Sequential variants of a nanobody against an SsgA family regulator from Streptomyces

The target was an SsgA family sporulation and cell division regulator from Streptomyces; proteins of this family help control the cell division that accompanies spore formation. The sequence used may be a single domain of the protein. Residues are numbered sequentially along each chain.

Target sequence: MTVHVETVLNVPLDDGRLMPTRMGIAAELTPTPGLVVFPKLIDLFDYDDTIWHVTHVATGRMLPIDFPTDAHASAYAAAVGDLADWTSPTPTIDVPALIARADVHDGTVHQRVLDALTRKEN

The site lies mostly on strands, with a contribution from loops. Its greasy and aromatic part includes the target's M23, F38, P39, L41, L44, F45, Y47 and W52. Around these sit several acidic residues, E6, D14, E28, D43 and D46, and one strand, R22 to E28, offers backbone groups for hydrogen bonding.

The binder was a nanobody, a single antibody domain that contacts its target mainly through three loops, CDR1 to CDR3.

Starting design: QVQLVESGGGLVQPRGSLRLSCAASGFTITDFTMSWYRQAPGKEREMVSTIEADSNDTNYSDSVKGRFTISRDNAKNTVYLHMNSLKPEDTAVYYCNAERKRLSPWGQGTQVTVSS

The two are predicted to dock like this:
Amino acid sequence: MTVHVETVLNVPLDDGRLMPTRMGIAAELTPTPGLVVFPKLIDLFDYDDTIWHVTHVATGRMLPIDFPTDAHASAYAAAVGDLADWTSPTPTIDVPALIARADVHDGTVHQRVLDALTRKEN
Amino acid sequence: QVQLVESGGGLVQPRGSLRLSCAASGFTITDFTMSWYRQAPGKEREMVSTIEADSNDTNYSDSVKGRFTISRDNAKNTVYLHMNSLKPEDTAVYYCNAERKRLSPWGQGTQVTVSS
Repeated sequence: MTVHVETVLNVPLDDGRLMPTRMGIAAELTPTPGLVVFPKLIDLFDYDDTIWHVTHVATGRMLPIDFPTDAHASAYAAAVGDLADWTSPTPTIDVPALIARADVHDGTVHQRVLDALTRKEN
Repeated sequence: QVQLVESGGGLVQPRGSLRLSCAASGFTITDFTMSWYRQAPGKEREMVSTIEADSNDTNYSDSVKGRFTISRDNAKNTVYLHMNSLKPEDTAVYYCNAERKRLSPWGQGTQVTVSS
């Protein structure tokens, strides 16, 4: 189900910087309040709908996991609903638990997050 | 850098006129549906007027039809809202919006106040 939400998206610029932009988006509703599904943002007016993200509406930030379809992303959003109050703009997130649930939903965790967890383990 | 910047708001007497401007940078306004919205205190934001991408097809809410005119100047990459016969009920923050696909960036808004 598509919903229109307003949030602040970090829009990639040509020089690699991220620009926070107040944006209306047509996103997909999930069973978890505060989380929606949106395709990978490319720039201010374009996106790649072969890659899907779970977006935290209050902050406009995506969870750092790529999904192959909107349905995979939505199932993941439902599965992580108990890990934080996703309606809060400042959720306390158990990052290892969040990451651990990605594989079951065909999510690909961004490498920078995996690298950070490996360094902390040592 | 992509921006929408509204200007031209202010205090005006009833039956007065005002021209709002929405200057866009970082994209070409003719590729987008450009709109004016407004939001009065305690009310939901409402559509005022639109101008379609590629065409000059325009639409107006019933409350402003015949009084307001949307236009664009492609050389300046700017959309205008010409407001005539202003009424106190036109008092609101006016927002510019560009829309394509799933994305619709908003400007910051400009205040219009029609004194009674």

In the starting model, CDR3 carried most of the interface. The binder's R102 formed a salt bridge with the target's E28, hydrogen-bonded to A26 and packed among F38, P39, Y47 and W52. Next to it, L103 filled a greasy pocket, S104 hydrogen-bonded to G24, and K101 paired with D46. F27 and F32 in CDR1 packed on F45, and the framework residues R45 and W106 both reached the target's E6. No laboratory measurement was made: structures were computed, and each effect was called from how a structure prediction model scored the interface. Each variant was built on the running best and compared with it.

The first variant carried the CDR3 mutation S104D, which was predicted to destabilize the complex severely; the running best was unchanged. S104 had bonded to the backbone of the target's G24 through both its own backbone and its side chain. With D104 the model no longer settled on a reliable arrangement of the two chains. Aspartate is larger and negatively charged, which probably suits this tight spot poorly.

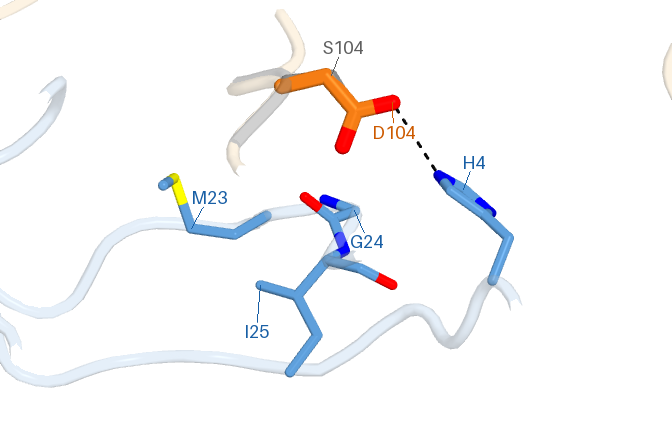
S104D in close-up, with the old side chain in gray, the new one in orange and the target's H4, M23, G24 and I25 in blue. In every panel, a dashed line is a polar contact in that particular model; the text counts only contacts that most of the models share.

The mutation K101G, also in CDR3, was predicted to be neutral, and the running best was kept. K101 had formed a salt bridge with the target's D46 and lain against Y47; G101, with no side chain, kept only a marginal touch on Y47. The salt bridge therefore seems to have added little in this background, perhaps because it was exposed to water.

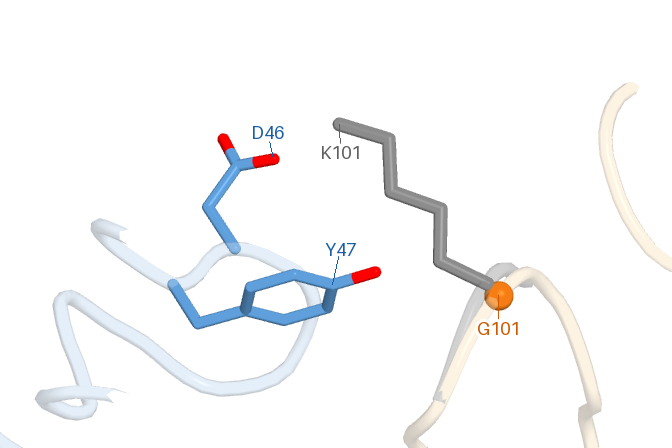
Close-up of K101G with the target's D46 and Y47.

R102Y underperformed the running best by a wide margin in silico and was not carried forward. R102 had joined a salt bridge to the target's E28 with hydrogen bonds to the backbone of A26 and packing on A26, F38, P39, Y47 and W52. No dependable pose was returned for Y102. Tyrosine can pack on aromatic residues, but it has no positive charge to offer E28, a likely reason for the loss.

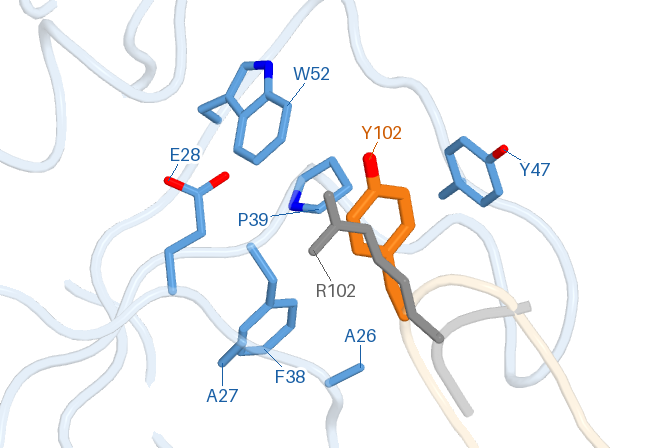
Close-up of R102Y with the target's A26, A27, E28, F38, P39, Y47 and W52.

The next variant returned to position 104 with S104G, and predicted binding was greatly reduced; the running best stood. Glycine could in principle keep the backbone hydrogen bond to the target's G24, but it lacks the hydroxyl that made the second one. The model lost its confidence in the pose, which suggests that the serine side chain matters here.

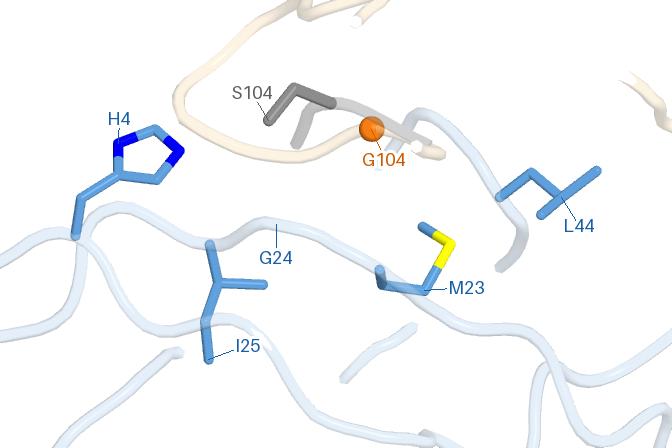
Close-up of S104G with the target's H4, M23, G24, I25 and L44.

With P105Q, predicted binding was essentially unchanged, and the running best was retained. P105, near the end of CDR3, had packed on the target's M23, L44 and F45, whereas Q105 kept only M23. In the same model the binder's R45 was no longer close to the target's R22, a neighbor of like charge. Relief of that repulsion may have offset the lost packing.

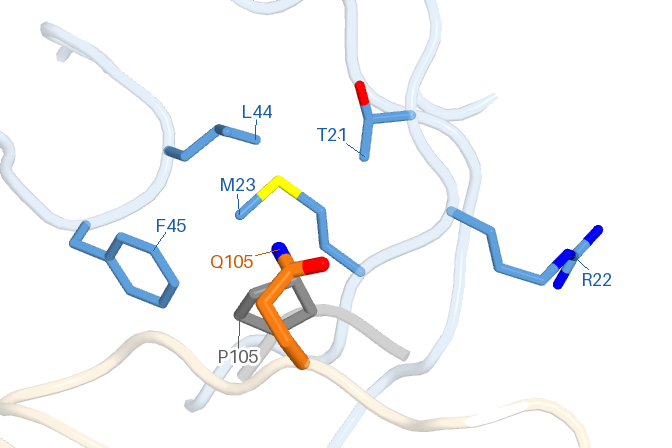
Close-up of P105Q with the target's T21, R22, M23, L44 and F45.

A double variant, A98L with R102V, was predicted to be strongly deleterious and was set aside. A98 had made a small greasy contact with the target's F45, and R102 had held E28 and A26 as described above. Neither new residue was placed with any certainty. Valine is short and uncharged, so it cannot replace the salt bridge, but the two mutations were not separated and the share due to A98L is unknown.

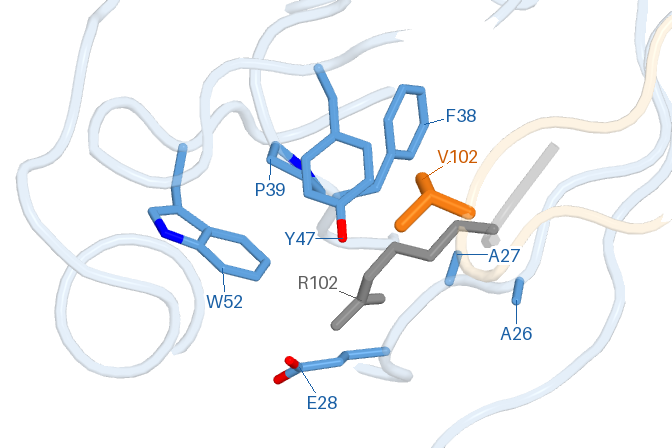
Close-up of the R102V mutation with the target's A26, A27, E28, F38, P39, Y47 and W52.

R102H was likewise expected to hurt binding badly, and the running best remained in place. Histidine is shorter than arginine and mostly uncharged at neutral pH, so it is a weak substitute for the partner of the target's E28. The prediction again gave no trustworthy placement, leaving the contacts around A26, F38 and W52 without a clear replacement.

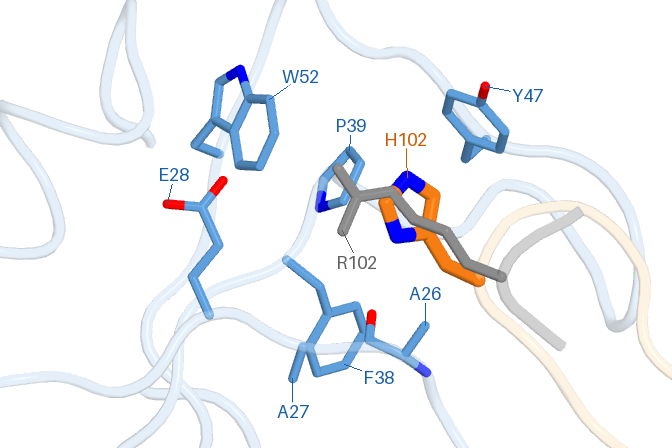
Close-up of R102H with the target's A26, A27, E28, F38, P39, Y47 and W52.

S104T was predicted to destabilize the complex, plainly but less drastically than the most damaging variants, and it was not adopted. Threonine keeps the hydroxyl that serine used on the backbone of the target's G24, yet the pose still became unreliable. The extra methyl group is the main difference, so there may be little spare room at this position.

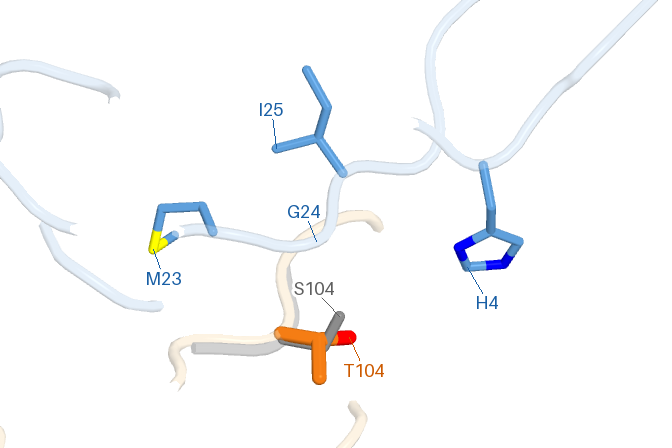
Close-up of S104T with the target's H4, M23, G24 and I25.

L103F performed about as well as the running best in silico and did not replace it. L103 had packed on the target's M23, F38, L41, F45, D46 and Y47. F103 kept all of these and added L9, but elsewhere the binder's R45 lost its salt bridge to the target's E6, and P105 lost its contact with L44. The larger ring's added packing may have been cancelled by those losses.

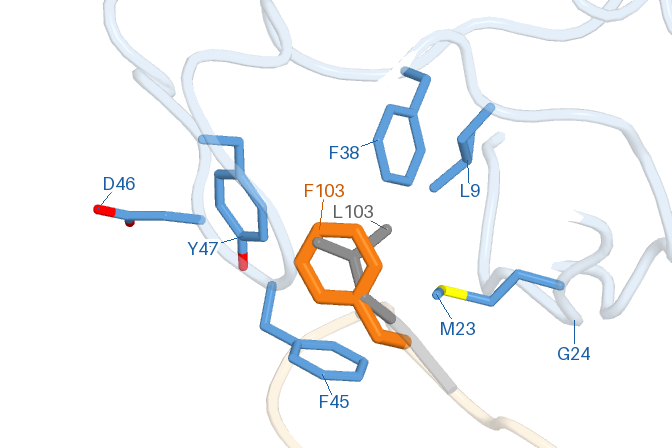
Close-up of L103F with the target's L9, M23, G24, F38, F45, D46 and Y47.

The CDR1 mutation F27V was predicted to be beneficial and became the new running best. F27 had packed on the target's F45, and V27 did the same with a smaller greasy side chain. Since the listed contact was the same before and after, the contacts do not explain the gain; they show only that an aromatic ring was not required here.

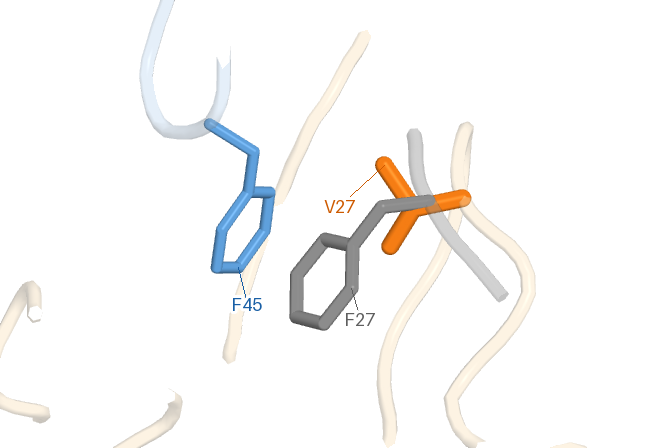
Close-up of F27V beside the target's F45, with the old binder laid onto the new pose.

In the F27V background, L103I was predicted to be highly destabilizing, and the running best was kept. Isoleucine is as greasy as leucine and about the same size, but it branches closer to the backbone. The model could not place I103 confidently in the pocket formed by residues such as the target's M23, F38 and L41, so side-chain shape, not greasiness alone, appears to count.

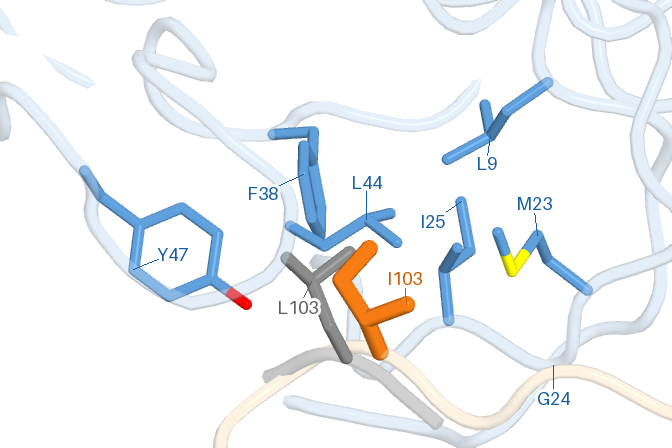
Close-up of L103I with the target's L9, M23, G24, I25, F38, L44 and Y47.

D57E, in CDR2, was predicted to be neutral and was not carried forward. D57 had no lasting contact with the target, and neither did E57. The mutation preserved the negative charge and merely lengthened the side chain, in keeping with the lack of effect.

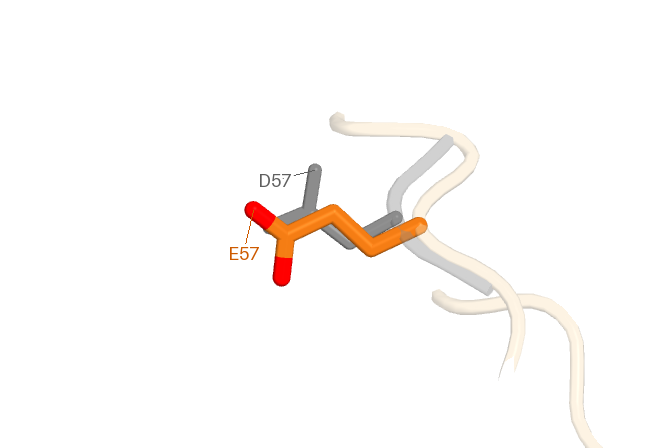
Close-up of D57E, with no target residue close enough to be drawn.

L103A underperformed heavily in silico, and the running best was unchanged. Alanine is greasy but much smaller than leucine, and would leave much of the space among the target's M23, F38, L41, F45 and Y47 unfilled. The pose was no longer predicted with confidence, consistent with a need for bulk at this position.

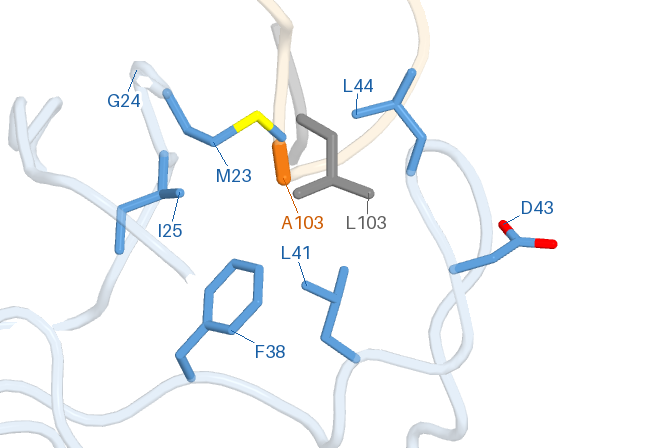
Close-up of L103A with the target's M23, G24, I25, F38, L41, D43 and L44.

Two CDR1 mutations came together in the next variant, I29K and D31I, which outperformed the running best in silico and replaced it. Neither position had a steady target contact before or after, and the binder's R45 even lost its salt bridge with the target's E6. Together the mutations removed a negative charge and added a positive one, which may suit a site rich in acidic residues. Which of the two helped was not resolved.

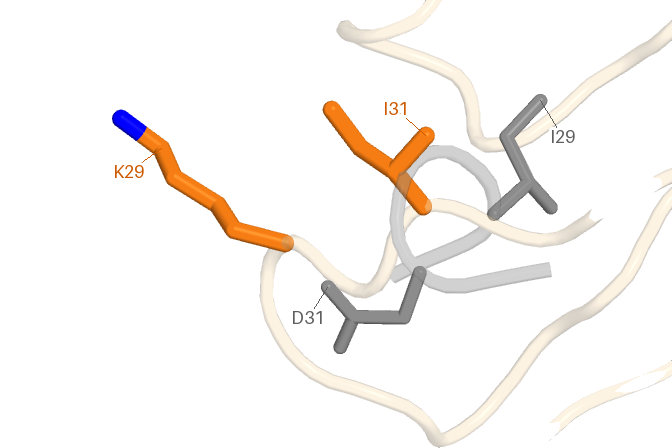
Close-up of I29K and D31I, with the old binder laid onto the new pose and no target residue close enough to be drawn.

K29V combined with K101G was predicted to be severely deleterious, so the running best kept both lysines. Residue 29 still touched nothing steadily, and G101 had only a slight contact with the target's Y47, on which K101 had packed. R45 regained its salt bridge with E6 and L103 regained M23, but R100 lost its side-chain hydrogen bond to the backbone of F45. Removing two positive charges near acidic residues may have been costly, though the pair cannot be divided.

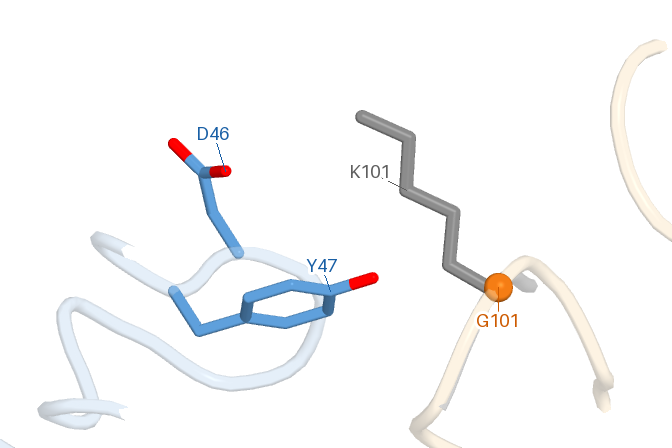
Close-up of the K101G mutation with the target's D46 and Y47.

N56S, in CDR2, was predicted to stabilize the complex and was adopted as the running best. Neither N56 nor S56 contacted the target steadily. The change appeared in CDR1 instead: K29 now formed a salt bridge with the target's D46 and I31 packed on F45, while F32 gave up its own contact with F45. These gains fit the improvement, but the contacts do not show how residue 56 brought them about.

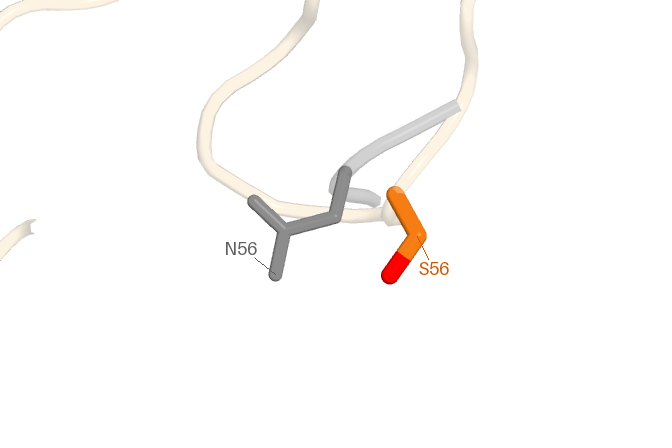
Close-up of N56S, with no target residue close enough to be drawn.

L103F was tested again in this new background, and here it was predicted to be strongly deleterious; the running best was retained. F103 still packed on the target's F38, L41, F45, D46 and Y47, and it added L44. Elsewhere, A24 lost its packing on F45 and R100 its hydrogen bond to the backbone of F45. The larger ring may have disturbed these neighbors, which would make its effect dependent on the background.

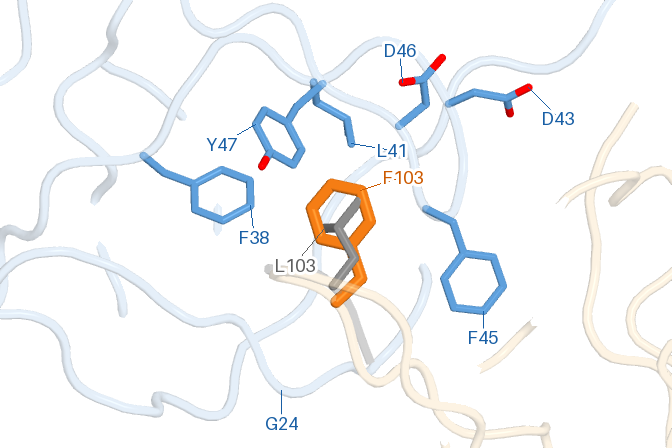
Close-up of L103F with the target's G24, F38, L41, D43, F45, D46 and Y47.

The best design overall was therefore the N56S variant, which also carried F27V, I29K and D31I. It was predicted to be far better than the starting design, with a confidently modelled interface.

Final design: QVQLVESGGGLVQPRGSLRLSCAASGVTKTIFTMSWYRQAPGKEREMVSTIEADSSDTNYSDSVKGRFTISRDNAKNTVYLHMNSLKPEDTAVYYCNAERKRLSPWGQGTQVTVSS

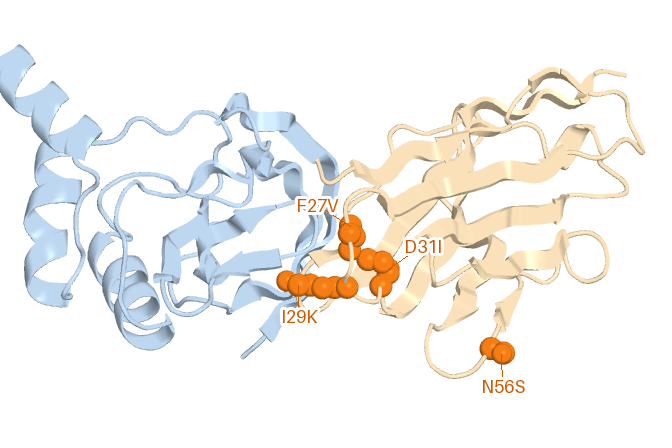
The whole final complex, with the target in pale blue, the binder in pale orange and the side chains that differ from the start shown as orange spheres.

Taken together, the predictions favor a binder whose CDR3 anchors this site. Position 102 calls for arginine, which can pair with the target's E28, bond to the backbone of A26 and pack among F38, P39, Y47 and W52; tyrosine and histidine were predicted to be costly there, as was valine, though only alongside A98L. Position 104 favors serine, small and with a hydroxyl, beside G24; glycine, threonine and aspartate all fared worse. Position 103 favors leucine in the greasy pocket. Alanine and isoleucine are best avoided, and phenylalanine was tolerated only in the original background.

Around this core, CDR1 is expected to do well with a modest greasy residue at 27 against F45. The pairing of lysine at 29 with isoleucine at 31 was favored as a unit, and in the final model these residues reached D46 and F45. Positive charge near the acidic residues appears useful, but the evidence is mixed: losing K101 alone was neutral in the starting design, and losing it together with K29 was predicted to be very harmful. Position 105 tolerated glutamine, and position 57 tolerated glutamate. Serine at 56 was favored without touching the target, a reminder that residues outside the interface can still shift a prediction. Whether any of these designs binds remains unknown.